Interviewer: Which surface of the target does this nanobody cover?

Designer: It covers a patch of strands and neighbouring loops on the bacterial thiamine biosynthesis protein ThiS, where nonpolar side chains lie beside charged ones. All the structures here come from modelling, and every effect on binding is computed from them rather than measured.

Interviewer: The target sequence is: MPTITVPLLLNGEKREIPAGTSIQGLLDMLRLPADRVAVECNRAIVRKEHWAETRIEAGWVLEIVTFVGGG

The starting nanobody is: QVQLVESGGGVVQPGRSLRLSCAASGFVSSDDVDGWYRQAPGKQRELVAYIMLDNSSTRYADSVKGRFTISRDNSKNTMYLQMNSLKPEDTAVYYCARIEFIPRARKYWGQGTQVTVSS

A model of the two together, with the target as the first chain:
Amino acid sequence: MPTITVPLLLNGEKREIPAGTSIQGLLDMLRLPADRVAVECNRAIVRKEHWAETRIEAGWVLEIVTFVGGG
Amino acid sequence: QVQLVESGGGVVQPGRSLRLSCAASGFVSSDDVDGWYRQAPGKQRELVAYIMLDNSSTRYADSVKGRFTISRDNSKNTMYLQMNSLKPEDTAVYYCARIEFIPRARKYWGQGTQVTVSS
């Protein structure tokens, strides 16, 4: 049951996601492959090993960079 | 710099109403979000309602939907939380906050106002 959404800035665009969503959960919602992305939260890299435990809070600024090989 | 001052808390019986106010000073951006958080004894602070300043849209936690209404008077730079049908589980310190979307921005917090609902 959703309780509230939280507002965040994702790659320069305002988005709302369910409160309590982890970085891994966000990547899953966006269908982004974990082995192809880097995540920067508030100008700091968040290592993949911390994605599942890192809960996104209101006002966070996330940059998700995808690596696209071979085109 | 933003300063926030809450008022309107108190002790009330279940079923009664309170209106909280949050007077803000400082500049405001249309990209900002104003919100109300609460922290009950032994619990983490939780977001219960917010209003987006660019389009006045509002969001509520399920536990307060239909009972609480957030609003803003832009001319007074003041946000309100109308709390109707209060329940004992609404007992908490209520904080207003200004949320800015700037890397490493801090939420601006008021000092908190106590709301106690008991028979």
């Amino acid at each position: 049951m959703p309780t509230i959404t939280v507002p965040l800035l994702l790659n320069g665009e305002k988005r709302e996601i369910p409160a309590g969503t982890s970085i891994q959960g966000l990547l899953d919602m966006l269908r982004l492959p974990a082995d192809r992305v880097a995540v920067e939260c508030n100008r700091a890299i968040v290592r993949k090993e911390h994605w599942a435990e890192t809960r996104i809070e209101a006002g966070w600024v996330l940059e998700i960079v995808t690596f696209v090989g071979g085109g | 710099q933003v300063q926030l001052v809450e008022s309107g808390g108190g002790v009330v019986q279940p079923g009664r109403s309170l209106r909280l106010s949050c007077a803000a000073s400082g500049f405001v951006s249309s990209d900002d979000v104003d919100g109300w958080y609460r922290q009950a004894p032994g619990k983490q602070r939780e977001l219960v309602a917010y209003i987006m300043l660019d389009n006045s849209s509002t969001r509520y936690a399920d536990s307060v939907k239909g009972r609480f209404t957030i609003s803003r008077d832009n001319s007074k730079n003041t946000m309100y939380l109308q709390m109707n049908s209060l329940k004992p589980e609404d007992t908490a310190v209520y904080y207003c906050a200004r949320i800015e979307f700037i890397p490493r921005a801090r939420k601006y917090w008021g000092q908190g106002t106590q709301v106690t609902v008991s028979s």

Numbering runs sequentially along each chain, without an antibody scheme. What happens in the first round, with Lys107Gln in the binder's CDR3 loop?

Designer: Lys107 hydrogen-bonds to the backbone of target Ala58. The change is predicted to be harmful, so the starting design remains the current lead. The variant has no reliable pose, but glutamine is shorter and uncharged, and may serve that backbone less well.

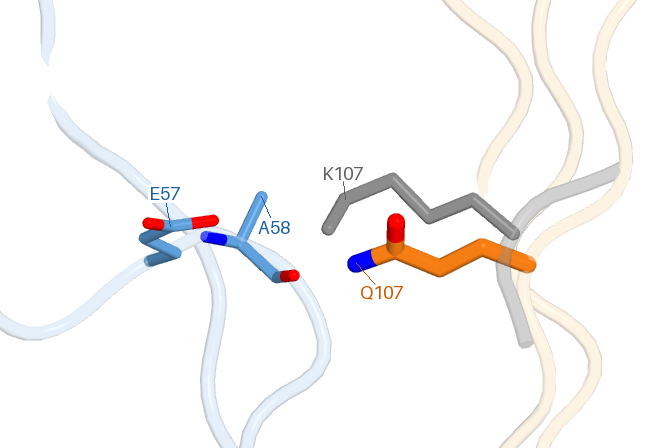
Lys107Gln is laid onto the earlier design's pose near target Glu57 and Ala58, with the old side chain gray, the new one orange and target residues blue. Here and below, any dashes link polar atoms that lie close in one sampled model; the text goes by what most predictions agree on, which may be fewer bonds.

Interviewer: What about Phe101Leu, also in CDR3?

Designer: Phe101 rests against target Pro7, Leu8, Leu9, Lys14 and Gly59. The leucine variant is a poorer predicted binder. Its placement is uncertain, though a smaller side chain plausibly covers less of this broad patch than a ring does.

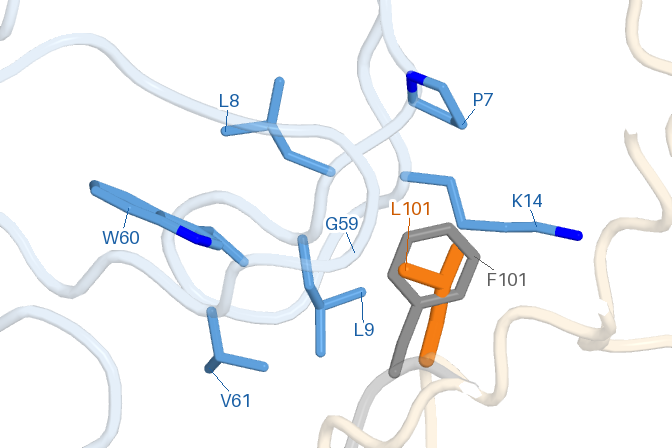
Phe101Leu is shown with target Pro7, Leu8, Leu9, Lys14 and Gly59.

Interviewer: How does Lys107Leu fare?

Designer: It replaces the lysine that bonds to the backbone of target Ala58, and it is predicted to be harmful. No dependable contacts emerge, but leucine's side chain cannot donate a hydrogen bond, which may explain the loss.

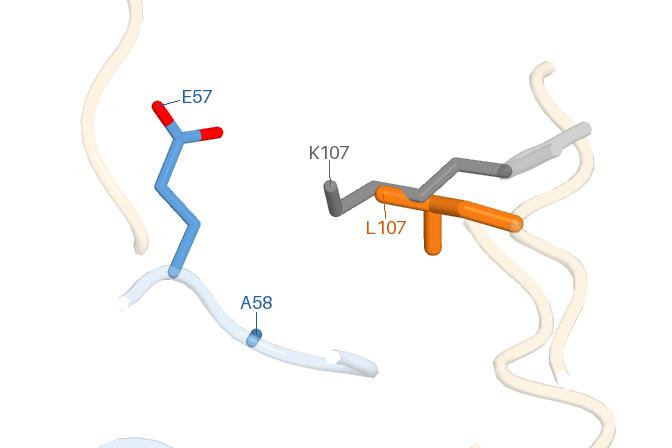
Lys107Leu appears beside target Glu57 and Ala58.

Interviewer: And Met52Ile together with Arg104Gly?

Designer: Met52 in CDR2 lies against target Lys14 and Glu16, while Arg104 in CDR3 has no consistent partner. The pair gives a poorer predicted binder with no settled pose. Branched isoleucine might fit badly, or glycine might loosen the loop, and the two effects cannot be separated.

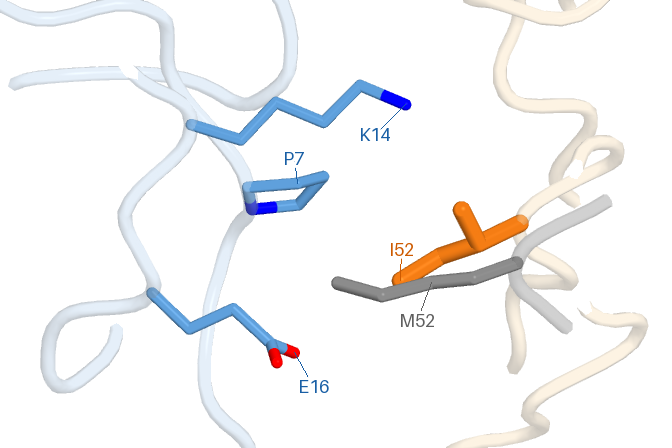
Met52Ile is shown with target Pro7, Lys14 and Glu16.

Interviewer: What comes of pairing Tyr50Phe with Met52Phe in CDR2?

Designer: Tyr50 lies across target Ile4, Thr5 and Pro7 and hydrogen-bonds to Thr5 and Glu16. Met52 touches target Lys14 and Glu16. Together the changes are predicted to be harmful, and the new contacts are unresolved. Losing the tyrosine hydroxyl is a plausible cause, but the ring at 52 could also contribute.

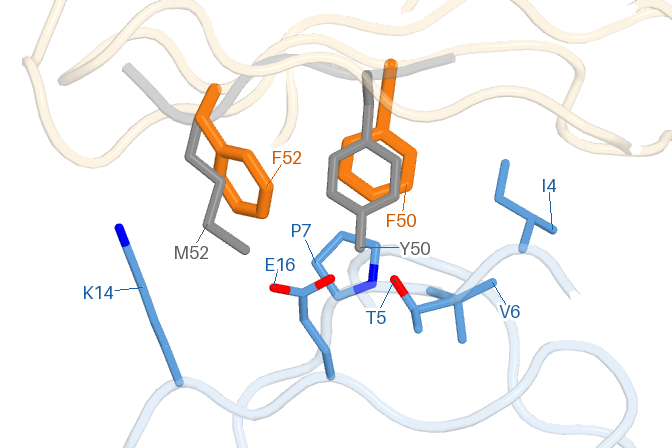
Tyr50Phe and Met52Phe appear with target Ile4, Thr5, Pro7, Lys14 and Glu16.

Interviewer: What does Lys107Arg do?

Designer: It keeps the positive charge of the lysine that reaches the backbone of target Ala58. The result is a poorer predicted binder, without a trustworthy pose. Since glutamine, leucine and arginine all fall short, the site probably suits lysine's particular reach and compact charged tip.

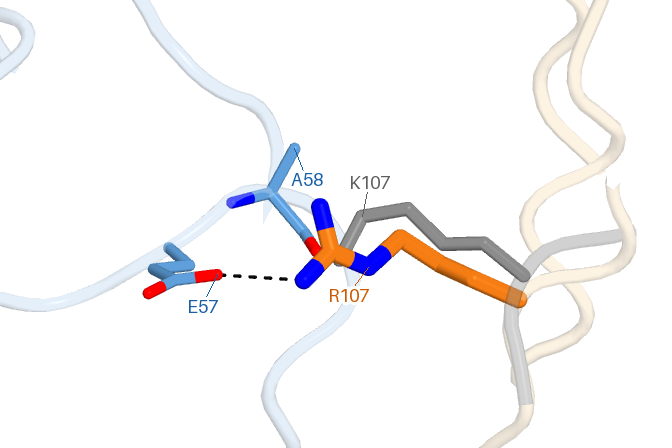
Lys107Arg is drawn near target Glu57 and Ala58.

Interviewer: And Phe101Trp?

Designer: The original ring touches target Pro7, Leu8, Leu9, Lys14 and Gly59. Enlarging it is predicted to be harmless, with no clear gain, so the current lead keeps Phe101. Tryptophan retains those contacts and hydrogen-bonds to the backbone of target Gly59, which binder Ile99 now touches too. Binder Asp31 trades its backbone hydrogen bond with target Lys14 for a salt bridge, and binder Met52 loses target Glu16. Either flat ring seems able to cover the patch.

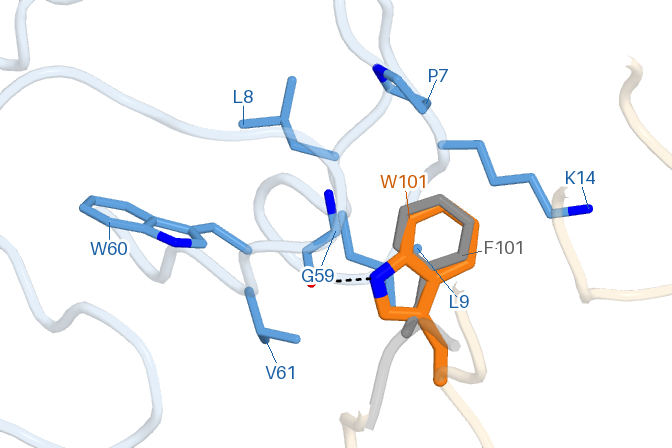
Phe101Trp is shown among target Pro7, Leu8, Leu9, Lys14 and Gly59.

Interviewer: How does the round with Tyr50Ile turn out?

Designer: Tyr50 spans target Ile4, Thr5 and Pro7, with hydrogen bonds to Thr5 and Glu16. Isoleucine there is predicted to be harmful. Its position is unclear, but it has neither ring nor hydroxyl, so it likely gives up both packing and polar contacts.

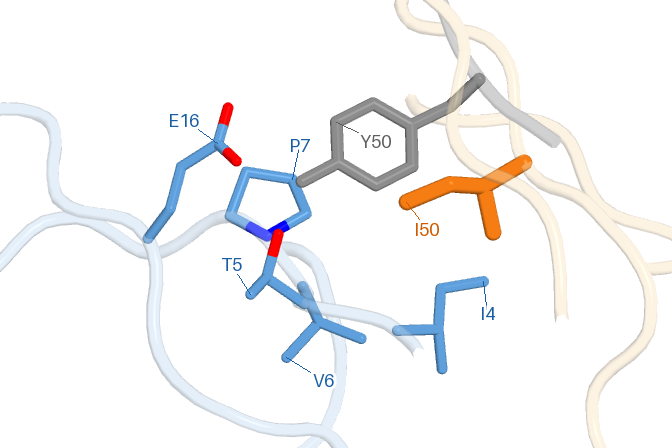
Tyr50Ile appears with target Ile4, Thr5, Val6, Pro7 and Glu16.

Interviewer: In CDR1, what about Asp31Gly with Val33Asp?

Designer: Asp31 makes a backbone hydrogen bond with target Lys14, and Val33 sits against target Pro7. This variant is a poorer predicted binder and cannot be placed with confidence. A charge beside the nonpolar proline could be costly, as could a more flexible loop, and neither change is isolated.

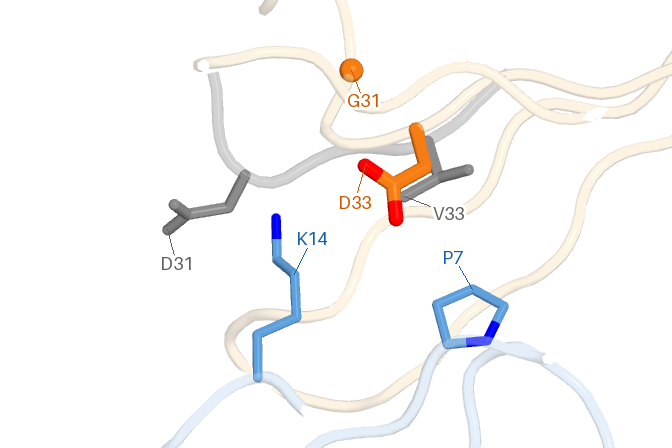
Asp31Gly and Val33Asp are laid onto the earlier design's pose near target Pro7 and Lys14.

Interviewer: What is the prediction for Phe101Ile?

Designer: Replacing the ring that meets target Pro7, Leu8, Leu9, Lys14 and Gly59 with isoleucine is predicted to be harmful. The pose is uncertain, but the series suggests that being nonpolar is not enough here: both aromatic residues serve, while both smaller aliphatic ones lose ground.

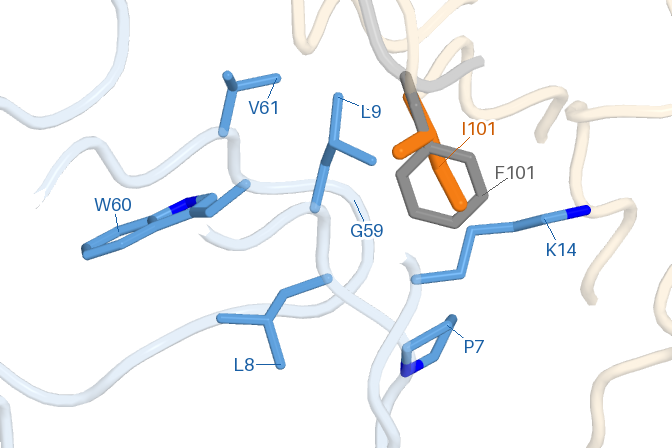
Phe101Ile is drawn with target Pro7, Leu8, Leu9, Lys14 and Gly59.

Interviewer: And Val33Met?

Designer: Val33 touches target Pro7, and methionine in its place makes a poorer predicted binder. There is no firm pose to inspect. The longer, more flexible chain may fit awkwardly where valine sits compactly.

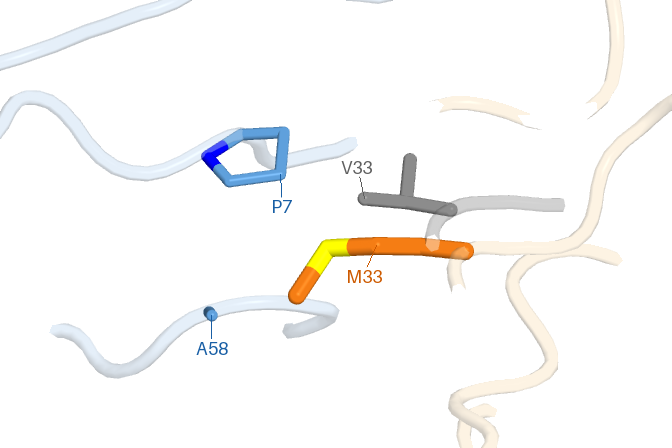
Val33Met is shown near target Pro7 and Ala58.

Interviewer: What about Val33Tyr?

Designer: This puts a ring where valine meets target Pro7, and it is predicted to be harmful. Its contacts are undetermined, though crowding is a reasonable guess. The starting design is still the current lead.

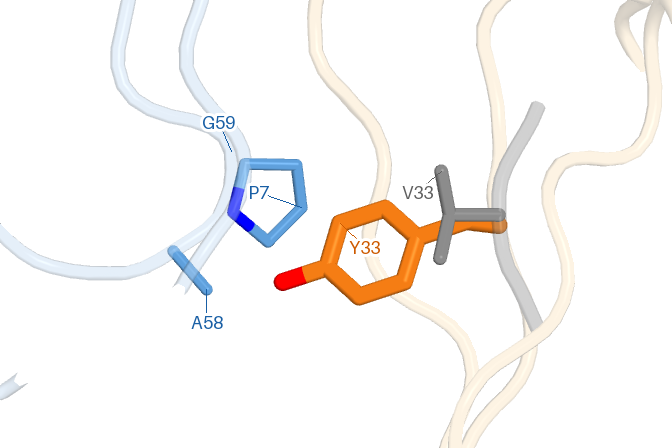
Val33Tyr appears beside target Pro7, Ala58 and Gly59.

Interviewer: How do Ser30Ile and Ile102Phe fare together?

Designer: Ser30 in CDR1 only grazes target Lys14, and Ile102 in CDR3 has no lasting contact. The variant is a better predicted binder and becomes the current lead, carrying both changes forward. Phe102 now lies against target Leu9, while Ile30 still only grazes Lys14. Binder Met52 loses target Glu16, and binder Arg104 comes near the like-charged target Arg43. The added nonpolar contact may outweigh those costs, but this round alone cannot assign credit.

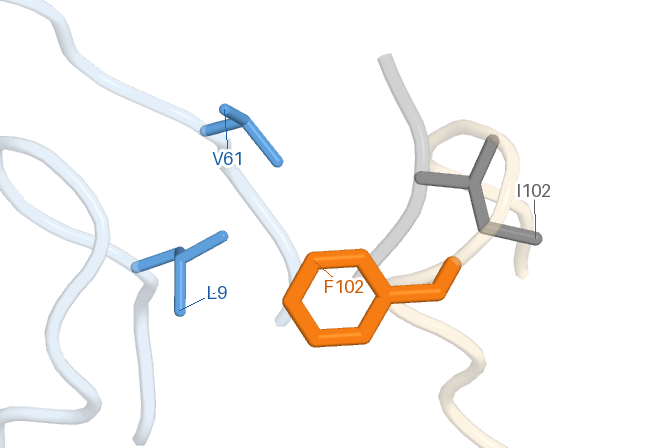
Ile102Phe is shown with target Leu9 and Val61.

Interviewer: What does Met52Gln do to that design?

Designer: Met52 now rests against target Lys14 alone. With glutamine, the design is a far poorer predicted binder, so methionine stays. No reliable pose emerges. The two residues are similar in length, which suggests that a polar amide is a poor substitute for nonpolar surface here.

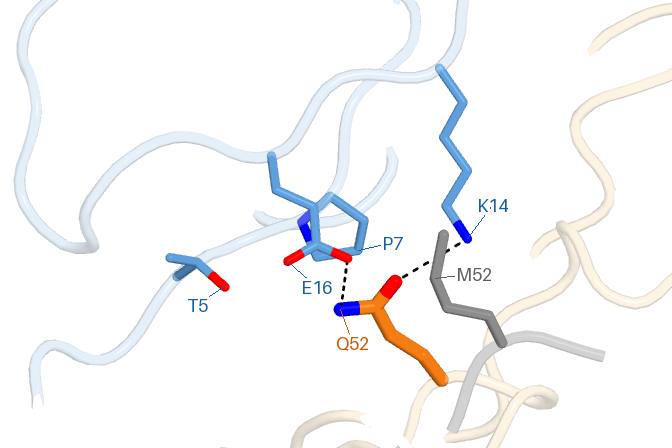
Met52Gln is drawn with target Thr5, Pro7, Lys14 and Glu16.

Interviewer: And Val33Phe with Arg104Asp?

Designer: Val33 contacts target Pro7, and Arg104 sits near the positive target Arg43. The combination is predicted to be harmful and is dropped, its geometry unresolved. Reversing the charge might be expected to help, and a bulky ring at 33 would fit the earlier losses there, but neither effect is seen alone.

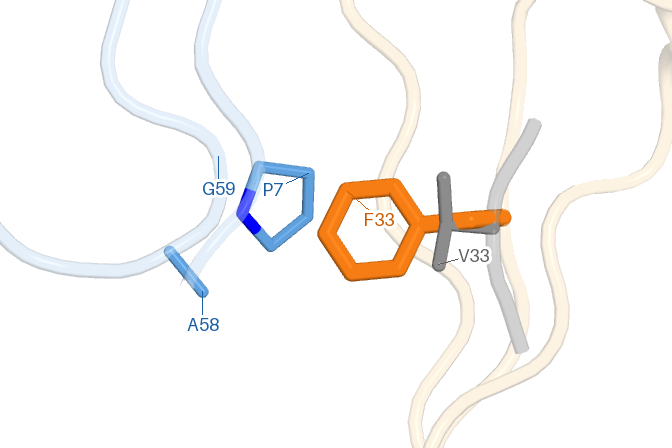
Val33Phe appears with target Pro7, Ala58 and Gly59.

Interviewer: What happens with Met52Trp?

Designer: It replaces the methionine lying against target Lys14. The change is predicted to be helpful and joins the current lead. Trp52 touches target Pro7, Lys14 and Glu16 and hydrogen-bonds to Glu16. Binder Asp31 gains a salt bridge with target Lys14, and binder Tyr50 and Ala61 reach target Val6 and Ile4, respectively. Binder Phe101 loses target Lys14, and binder Arg104 is no longer close to target Arg43. Tryptophan probably suits the site by combining a broad nonpolar face with a hydrogen-bond donor, whereas glutamine offers only the donor.

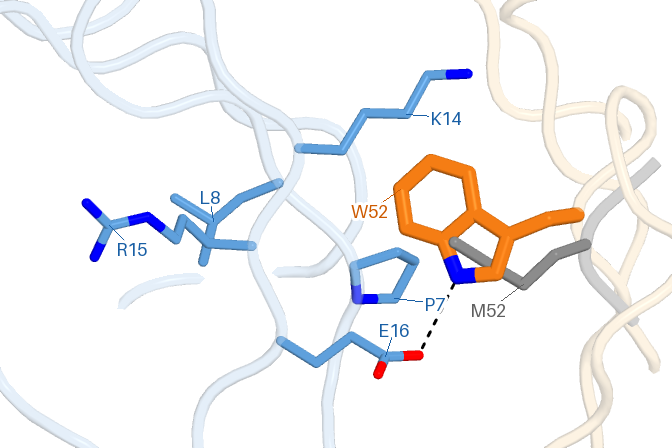
Met52Trp is shown among target Pro7, Leu8, Lys14, Arg15 and Glu16.

Interviewer: What about Glu100Lys in CDR3?

Designer: Glu100 has no regular contact with the target. The lysine variant is a better predicted binder and becomes the current lead. Lys100 only brushes target Gly59, and binder Arg104 is again near target Arg43, so the contacts do not explain the gain. A longer-range effect of the reversed charge is possible.

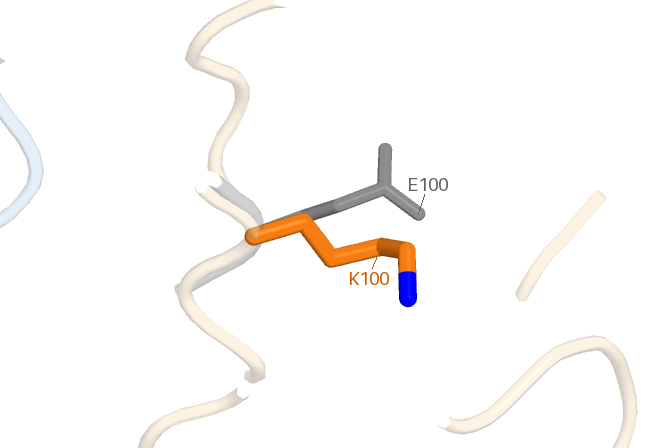
Glu100Lys is shown with no target residue near enough to be drawn.

Interviewer: And Ile30Ser?

Designer: Ile30 makes only glancing contact with target Lys14. Restoring serine is predicted to be harmless, leaving things about level, and the current lead keeps Ile30. Serine touches that lysine just as lightly. This suggests that Phe102 supplies the gain in the earlier pair, although the surrounding design now differs.

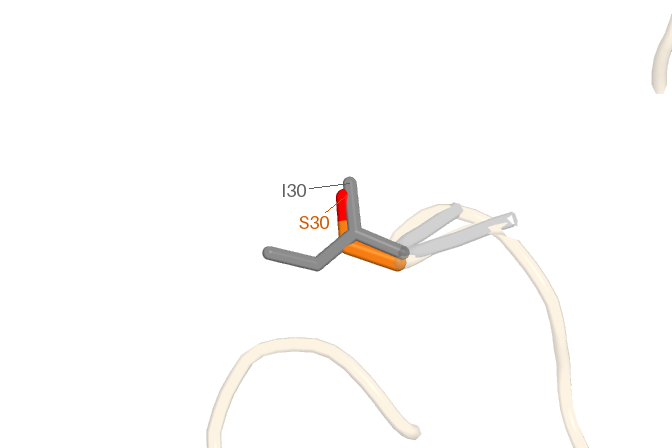
Ile30Ser appears alone, with no target residue close enough to include.

Interviewer: Which design ranks highest overall?

Designer: The one carrying Ser30Ile, Met52Trp, Glu100Lys and Ile102Phe. It is a far better predicted binder than the start, with moderate confidence in its modelled interface. Its sequence is: QVQLVESGGGVVQPGRSLRLSCAASGFVSIDDVDGWYRQAPGKQRELVAYIWLDNSSTRYADSVKGRFTISRDNSKNTMYLQMNSLKPEDTAVYYCARIKFFPRARKYWGQGTQVTVSS

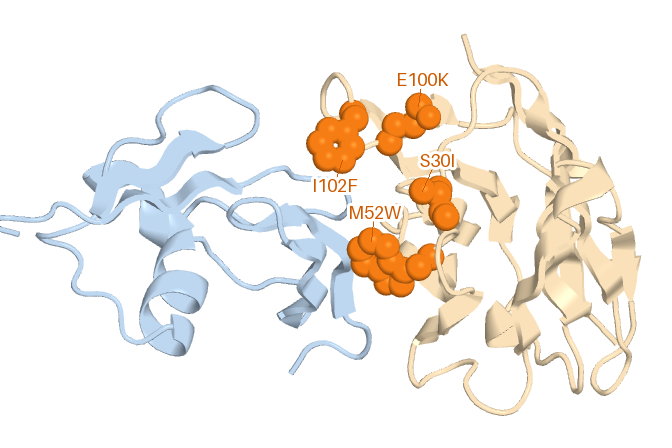
The whole final complex shows the target in pale blue and the binder in pale orange, with side chains that differ from the start as orange spheres.

Interviewer: What does this target want from a binder?

Designer: The predictions favor aromatic side chains over the target's strands. Binder Tyr50 and Trp52 both lie against target Pro7 and hydrogen-bond to Glu16. Position 101 takes phenylalanine or tryptophan against target Leu8, Leu9 and Gly59, and binder Phe102 adds cover on Leu9.

Charged pairs surround those rings in the final model. Binder Asp31 and Asp54 meet target Lys14, binder Arg59 meets target Glu16, and binder Lys107 reaches target Glu57 and the Ala58 backbone. Of these binder residues, only Lys107 is varied alone. Lysine is also favored over glutamate at 100, while position 30 accepts serine or isoleucine.

The predictions favor keeping a compact valine at 33, and avoiding larger residues there, leucine or isoleucine at 101, isoleucine at 50, glutamine at 52, and replacements for Lys107, even one as similar as arginine.